Minibinder design against a Nostoc transcriptional regulator

A phenylalanine on one of the target's helices marks this site, forming a hydrophobic patch with a methionine and a leucine on a surface otherwise rich in glutamates. The target is a transcriptional regulator from Nostoc sp., possibly a single domain of it. All structures and binding outcomes here are computed predictions, not measurements.

Target sequence: MTPTSSQQTYTDLLIQYQPKPIKTEQEYNRALTAVEGMMSGELTEAETALFELLVLLIENYEERHYSMGEPKPVATLESLMHEFDV

Starting binder, 67 residues: MDEEEELKRIRRELLRLARIIFKEVLRLKKRGNEGEAKIIIEIAQKMIKEFLAEYAELEKEIEELEE

The binder engages mainly through helix 1. Its Phe22 lies against target Met39, Leu43 and Phe51, while its Arg11 and Arg19 form salt bridges with target Glu36 and Glu62, respectively. Helix 2 contributes Gln45 and Leu52. All mutations are in the binder, and each trial is built on and compared with the best design so far, called the reference.

Trial 1. If L15F, R16K and F22M are applied to the binder, predicted binding stays about flat. In the reference, binder Leu15 contacts target Leu32 and Glu36, binder Arg16 lies along target Met68 and Pro71 and hydrogen-bonds to the Gly69 backbone, and binder Phe22 covers the hydrophobic patch. The variant cannot be placed reliably, so contacts do not explain the tie. The starting design remains the reference.

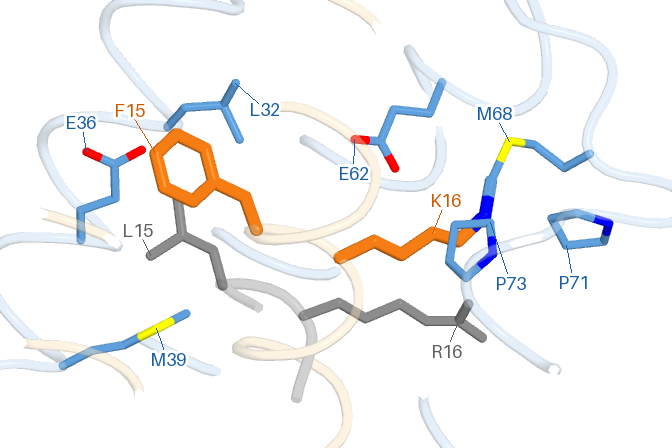
L15F and R16K near target Leu32, Glu36, Met68 and Pro71, with old side chains in gray, new ones in orange and target residues in blue. Throughout, dashed lines are the polar contacts of just the one model drawn; the description keeps to bonds found in a majority of the models.

Trial 2. With E13R, L15G and A53I, the binder's predicted hold on the target tightens. Gly15 gives up the leucine's contacts with target Leu32 and Glu36, position 13 still only grazes target Met68, and position 53 makes no lasting contact. The binder shifts, bringing its Leu52 onto target Met39 and its Tyr55 onto target Glu36, while its Arg11 loses its salt bridge. Removing the leucine may let helix 2 settle closer, but no mutation is tested alone. All three are carried forward.

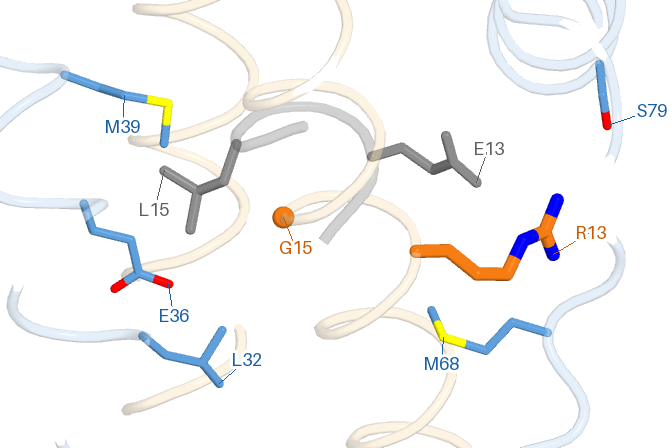
L15G and E13R, with target Leu32, Glu36, Met39 and Met68.

Trial 3. Between the reference and the L14D, L17Q, L26R variant, neither is clearly the better predicted binder. Binder position 17 leaves target Thr76, Arg26 trades packing against target Phe51 for a hydrogen bond to Thr48, and position 14 stays out of steady contact. In a shifted pose, binder Ile40 reaches target Leu80 and Phe84, and binder Ala44 reaches target Leu77, perhaps offsetting the losses. The reference stands.

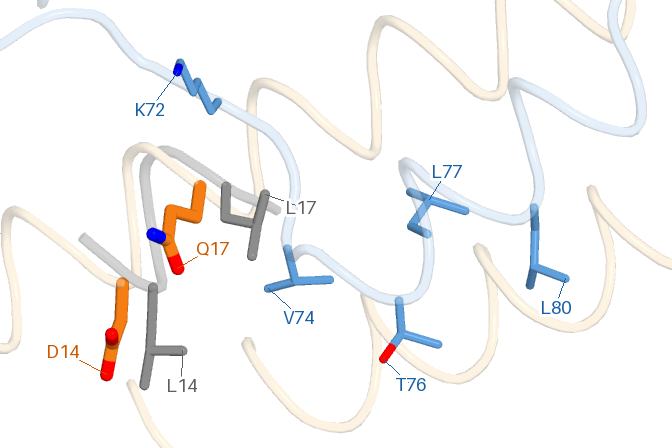
L17Q and L14D, with target Lys72, Val74, Thr76 and Leu80.

Trial 4. If L14A, K46S and L52M are applied, predicted binding falls sharply. Of the original residues, only binder Leu52 makes steady contact, with target Glu36 and Met39. The variant has no dependable placement, and the contacts leave so large a drop unexplained. The mutations are discarded.

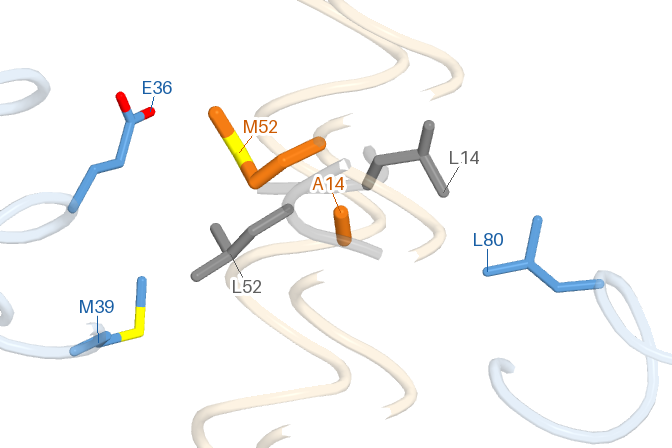
L52M and L14A overlaid on the reference pose, with target Glu36, Met39 and Leu80.

Trial 5. With E54V, the modelled hold tightens. Binder Glu54, on helix 2, only brushes target Phe84, and the valine has no persistent contact, so the gain belongs to this mutation without any new interaction to explain it. One possibility is that shedding a negative charge helps against an acidic target. E54V joins the reference.

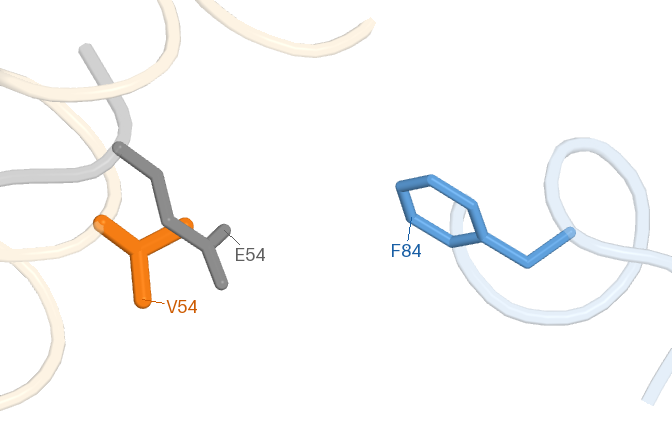
E54V, with target Phe84.

Trial 6. Of the reference and the I20H, R31E, Y55F variant, the better predicted binder is the variant. Binder His20 hydrogen-bonds to target Glu59, where isoleucine had no steady partner. Phe55 rests against target Glu36 as the tyrosine did, and position 31 stays off the interface. Binder Arg11 also regains its salt bridge, binder Leu26 meets target Leu43, and binder Ile48 takes over from Leu52 at target Met39. A hydrogen-bond donor plausibly suits the acidic surface opposite position 20, although its share of the gain is not isolated. All three mutations are kept.

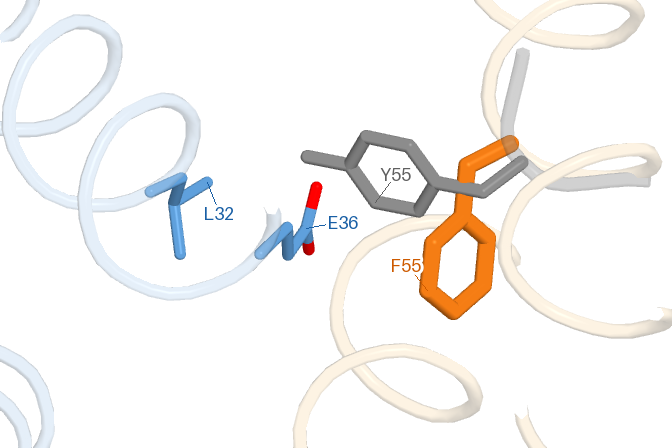
Y55F, with target Leu32 and Glu36.

Trial 7. If E4R and K23L are applied, binding is predicted to go up. Binder Leu23 sits against target Phe51, which the lysine hardly reached, and an aromatic ring is a natural partner for leucine. Arg4, like the glutamate before it, has no steady contact, but it makes the binder more positive. Binder Arg16 gains a salt bridge to target Glu63, and binder His20 adds packing against target Glu59. Packing, charge or both could be responsible, and both mutations enter the reference.

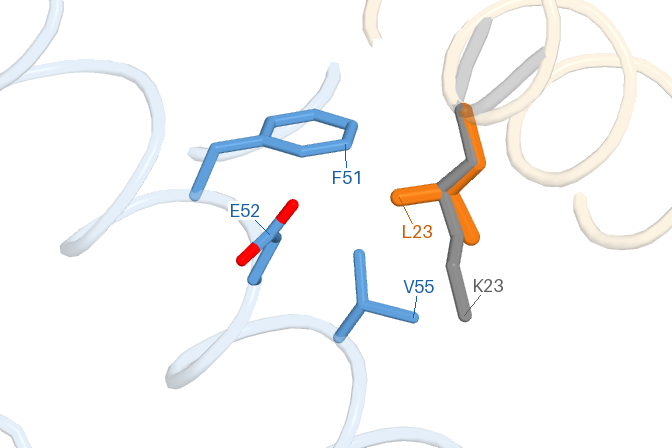
K23L, with the old binder overlaid on the new pose beside target Phe51, Glu52 and Val55.

Trial 8. With R11K, L17I and R19E, the predicted hold loosens greatly. In the reference, binder Arg11 pairs with target Glu36, Leu17 nestles against target Pro73, Thr76 and Leu77, and Arg19 bridges target Glu59 and Glu62. The variant finds no well-defined position. Repulsion between Glu19 and those glutamates is a likely contributor. The reference is retained.

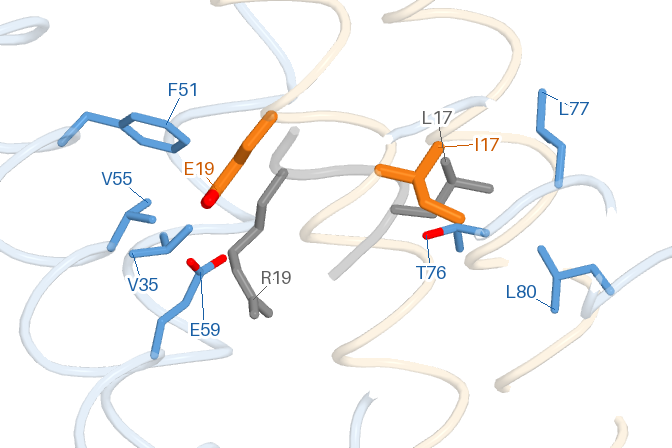
R19E and L17I overlaid on the reference pose, with target Val55, Glu59, Thr76 and Leu77.

Trial 9. Of the reference and the R19N, Q45I variant, the reference is predicted to bind far better. Asparagine is too short and lacks the charge to reproduce the salt bridges of binder Arg19, and an isoleucine side chain cannot make the hydrogen bond from binder Gln45 to target Glu42. Either loss could matter, since the variant's placement is uncertain. Neither mutation is kept.

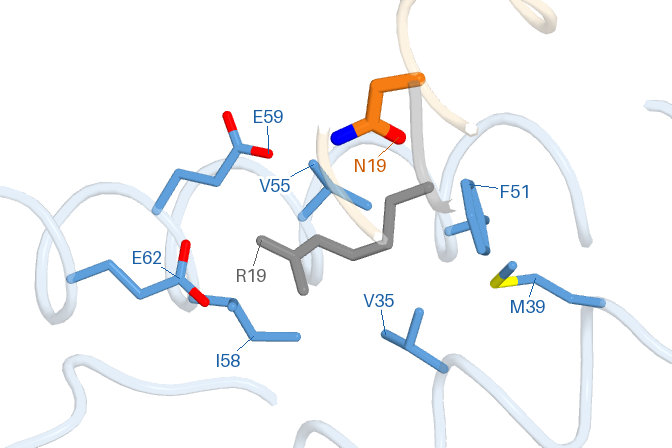
R19N overlaid on the reference pose, with target Val55, Ile58, Glu59 and Glu62.

Trial 10. If R16Q, R19L and L23R are applied, computed binding drops steeply. The set removes the arginines that pair with target Glu59, Glu62 and Glu63, and puts a charge where binder Leu23 met target Phe51. No trustworthy pose results, possibly because both the acidic and hydrophobic patches are now mismatched. The reference is unchanged.

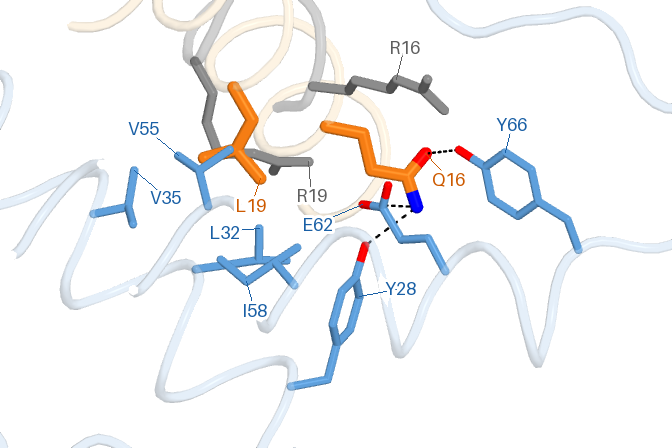
R19L and R16Q, with target Tyr28, Val55, Glu62 and Tyr66.

Trial 11. With L14Y, I48E and F55I, the modelled hold becomes much looser. Binder Leu14, Ile48 and Phe55 lie against target Leu80, Met39 and Glu36, respectively, and none of their replacements keeps a steady contact. The binder shifts, and although its Arg16 finds target Glu62, its Arg11 loses target Glu36. These nonpolar side chains may together help seat the helices. The variant is set aside.

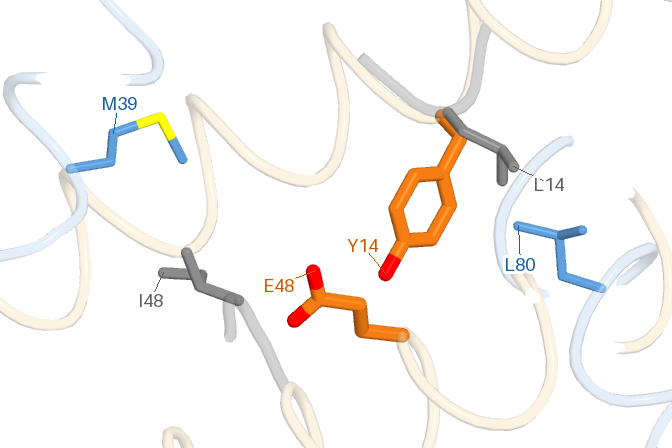
L14Y and I48E, with target Met39 and Leu80.

Trial 12. Between the reference and the R19I, F22L variant, the prediction strongly favors the reference. Isoleucine cannot form the salt bridges of binder Arg19, and leucine offers less surface than binder Phe22 to target Met39, Leu43 and Phe51. These explanations are inferences, as the variant's pose is unresolved. Both mutations are dropped.

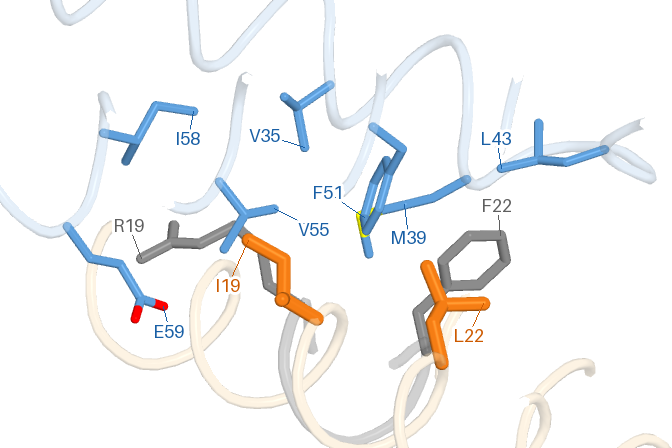
R19I and F22L overlaid on the reference pose, with target Met39, Leu43, Phe51 and Glu59.

Trial 13. If D2S, R11K and L17M are applied, expected binding stays roughly level. Binder Lys11 preserves the salt bridge to target Glu36, suggesting that either positive side chain can serve. Met17 keeps target Thr76 but not Pro73 or Leu77, while binder Leu52 picks up target Met39 and binder Glu59 no longer sits near the like charge of target Glu36. Position 2, in a loop, stays off the interface. Small gains and losses may cancel, and the reference stands.

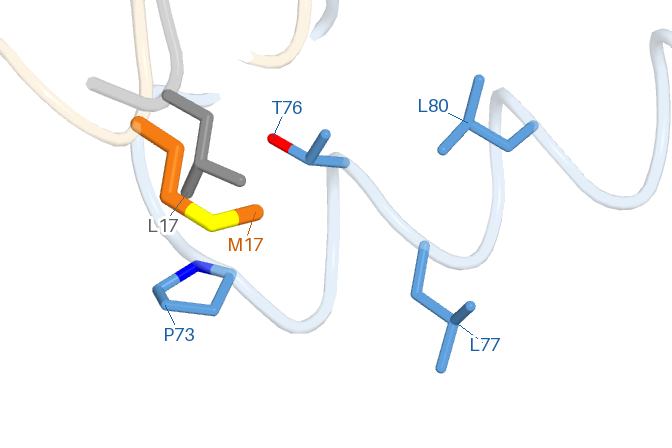
L17M, with target Pro73, Thr76, Leu77 and Leu80.

Trial 14. With F22Y and L26Q, the predicted hold loosens. Binder Tyr22 keeps the phenylalanine's contacts and adds a hydrogen bond to the backbone of target Gly41. Gln26, however, only skims target Thr48, whereas leucine covered target Leu43 and Phe51. Binder Arg16 and Leu17 also lose target Pro71 and Thr76, respectively. The added hydrogen bond apparently does not repay the lost packing, and neither mutation is kept.

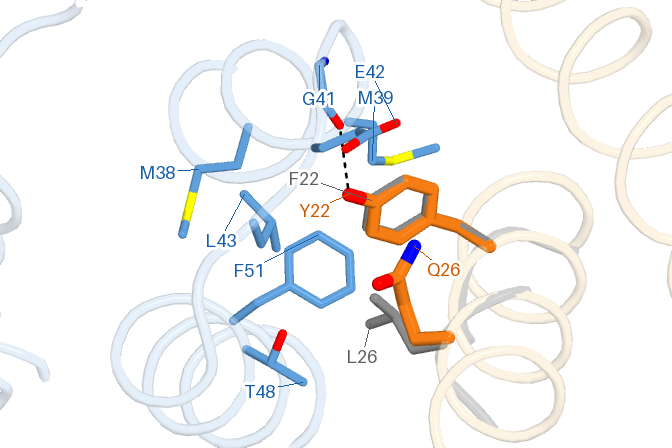
F22Y and L26Q, with target Met39, Gly41, Leu43, Thr48 and Phe51.

Trial 15. Of the reference and the R11Y, R16Y, Q45A variant, the reference is by far the better modelled binder. The original side chains make salt bridges to target Glu36 and Glu63 and a hydrogen bond to target Glu42. The variant cannot be positioned with confidence, consistent with tyrosine and alanine being poor substitutes opposite these carboxylates. The reference remains.

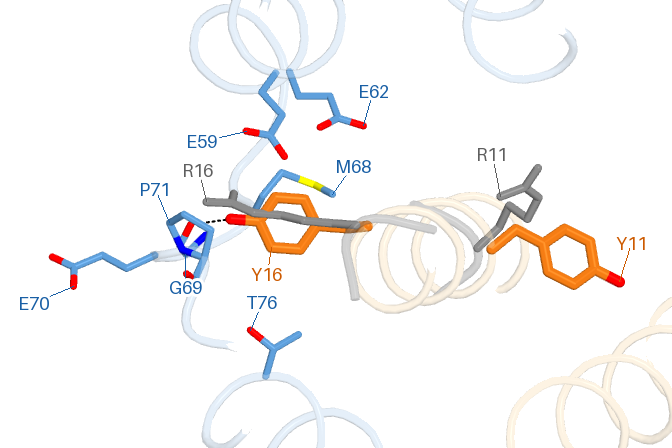
R16Y and R11Y, with target Glu59, Glu62, Met68 and Pro71.

Trial 16. If K8R, R19Y and H20M are applied, predicted binding goes far down. Binder Lys8 has only a glancing contact with target Glu25, but Arg19 and His20 both engage target Glu59, and His20 also leans on target Pro71. The variant gives no reliable pose. The lost polar pairings seem a likelier cause than the conservative change at position 8. Nothing is carried forward.

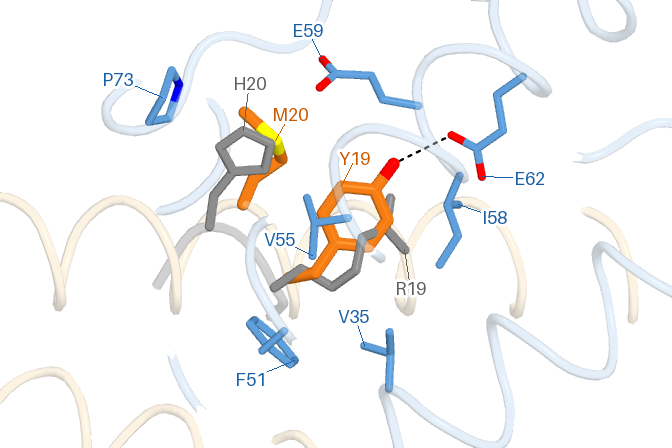
R19Y and H20M, with target Val55, Glu59, Glu62 and Pro73.

Trial 17. With R11L and R19P, the computed hold weakens severely. Both replacements remove charges that paired with target glutamates, Glu36 for binder Arg11 and Glu59 and Glu62 for binder Arg19. Proline also lacks a backbone amide hydrogen and may distort helix 1. No convincing bound arrangement emerges, and the reference is retained.

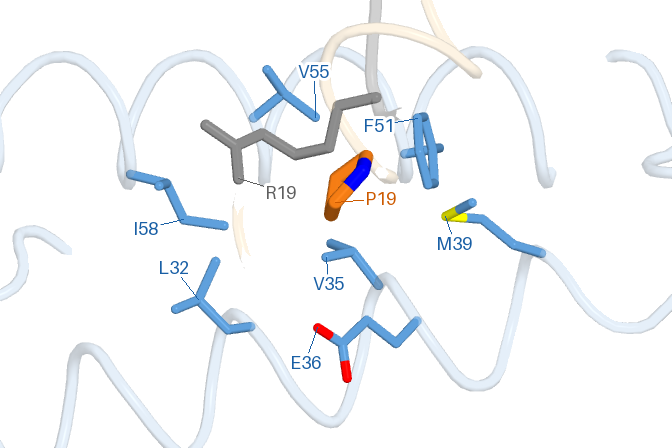
R19P, with target Val35, Phe51, Val55 and Ile58.

Trial 18. Between the reference and the E6M, Q45F variant, the reference is expected to bind much better. Met6 removes a negative charge near target Glu83, while Phe45 exchanges the hydrogen bond to target Glu42 for packing against target Met39. Binder Leu23 and Lys49 gain contacts, but Ile48, Leu52 and Phe55 on helix 2 lose target Met39, Ser40 and Glu36, respectively. The bulky ring may displace that helix, though its effect is not isolated. Both mutations are discarded.

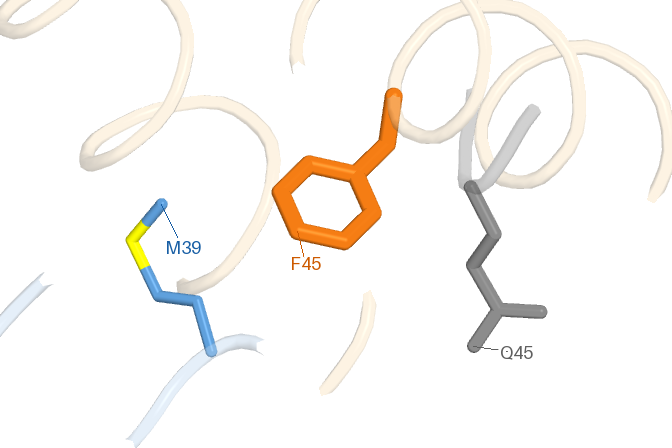
Q45F, with the old binder overlaid on the new pose beside target Met39.

Trial 19. If L52M and A56G are applied, predicted binding stays about the same. Binder Met52 keeps target Glu36 and swaps target Ser40 for Met39, while position 56 has no regular contact in either design. The pose shifts and binder Leu17 loses target Thr76. Methionine appears tolerable here, hinting that the drop in trial 4 involves the other mutations or that earlier background. The reference stands.

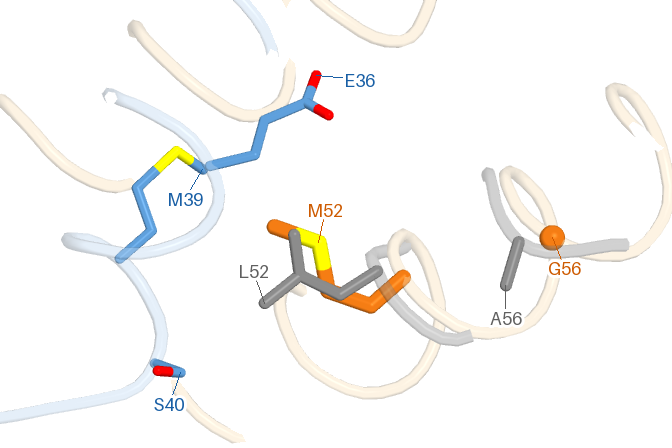
L52M and A56G, with target Glu36, Met39 and Ser40.

The best design overall is the reference established in trial 7. It carries E4R, E13R, L15G, I20H, K23L, R31E, A53I, E54V and Y55F, has a confidently modelled interface, and is predicted to bind far better than the start.

Final binder: MDEREELKRIRRRLGRLARHIFLEVLRLKKEGNEGEAKIIIEIAQKMIKEFLIVFAELEKEIEELEE

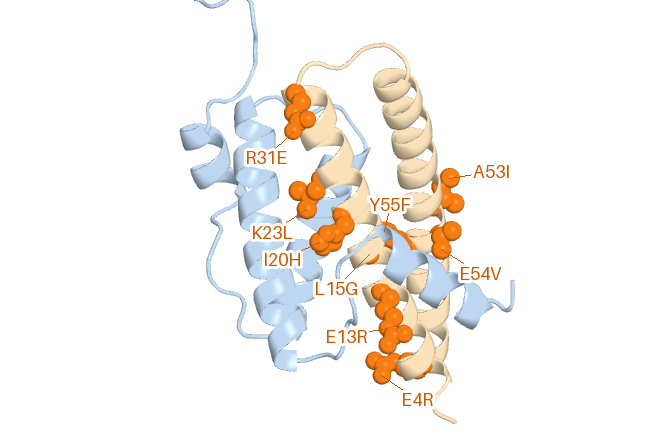
The whole final complex, with the target in pale blue, the binder in pale orange and side chains that differ from the start as orange spheres.

The predictions favor a binder that meets the target's glutamates with positive charges and hydrogen-bond donors. Binder Arg19 pairs with target Glu59 and Glu62, and every variant replacing it fares far worse, although each also carries other mutations. Around it, the favored binder residues are Arg16 for target Glu63, arginine or lysine at 11 for target Glu36, His20 for target Glu59, and Lys29 and Gln45 for target Glu42.

They also favor nonpolar cover for the hydrophobic patches. Binder Phe22, Leu23, Leu26 and Ile48 cover target Met39, Leu43 and Phe51, while binder Leu14 and Leu17 meet the target helix running through Pro73 and Leu80. Binder Leu52 and Phe55 lie against target Glu36, and glycine at 15 may leave them room to do so. The changes to avoid, on these predictions, are neutralizing or reversing the charge at binder position 19, placing polar residues at 23, 26 or 48 without compensating contacts, and putting a bulky ring at 45.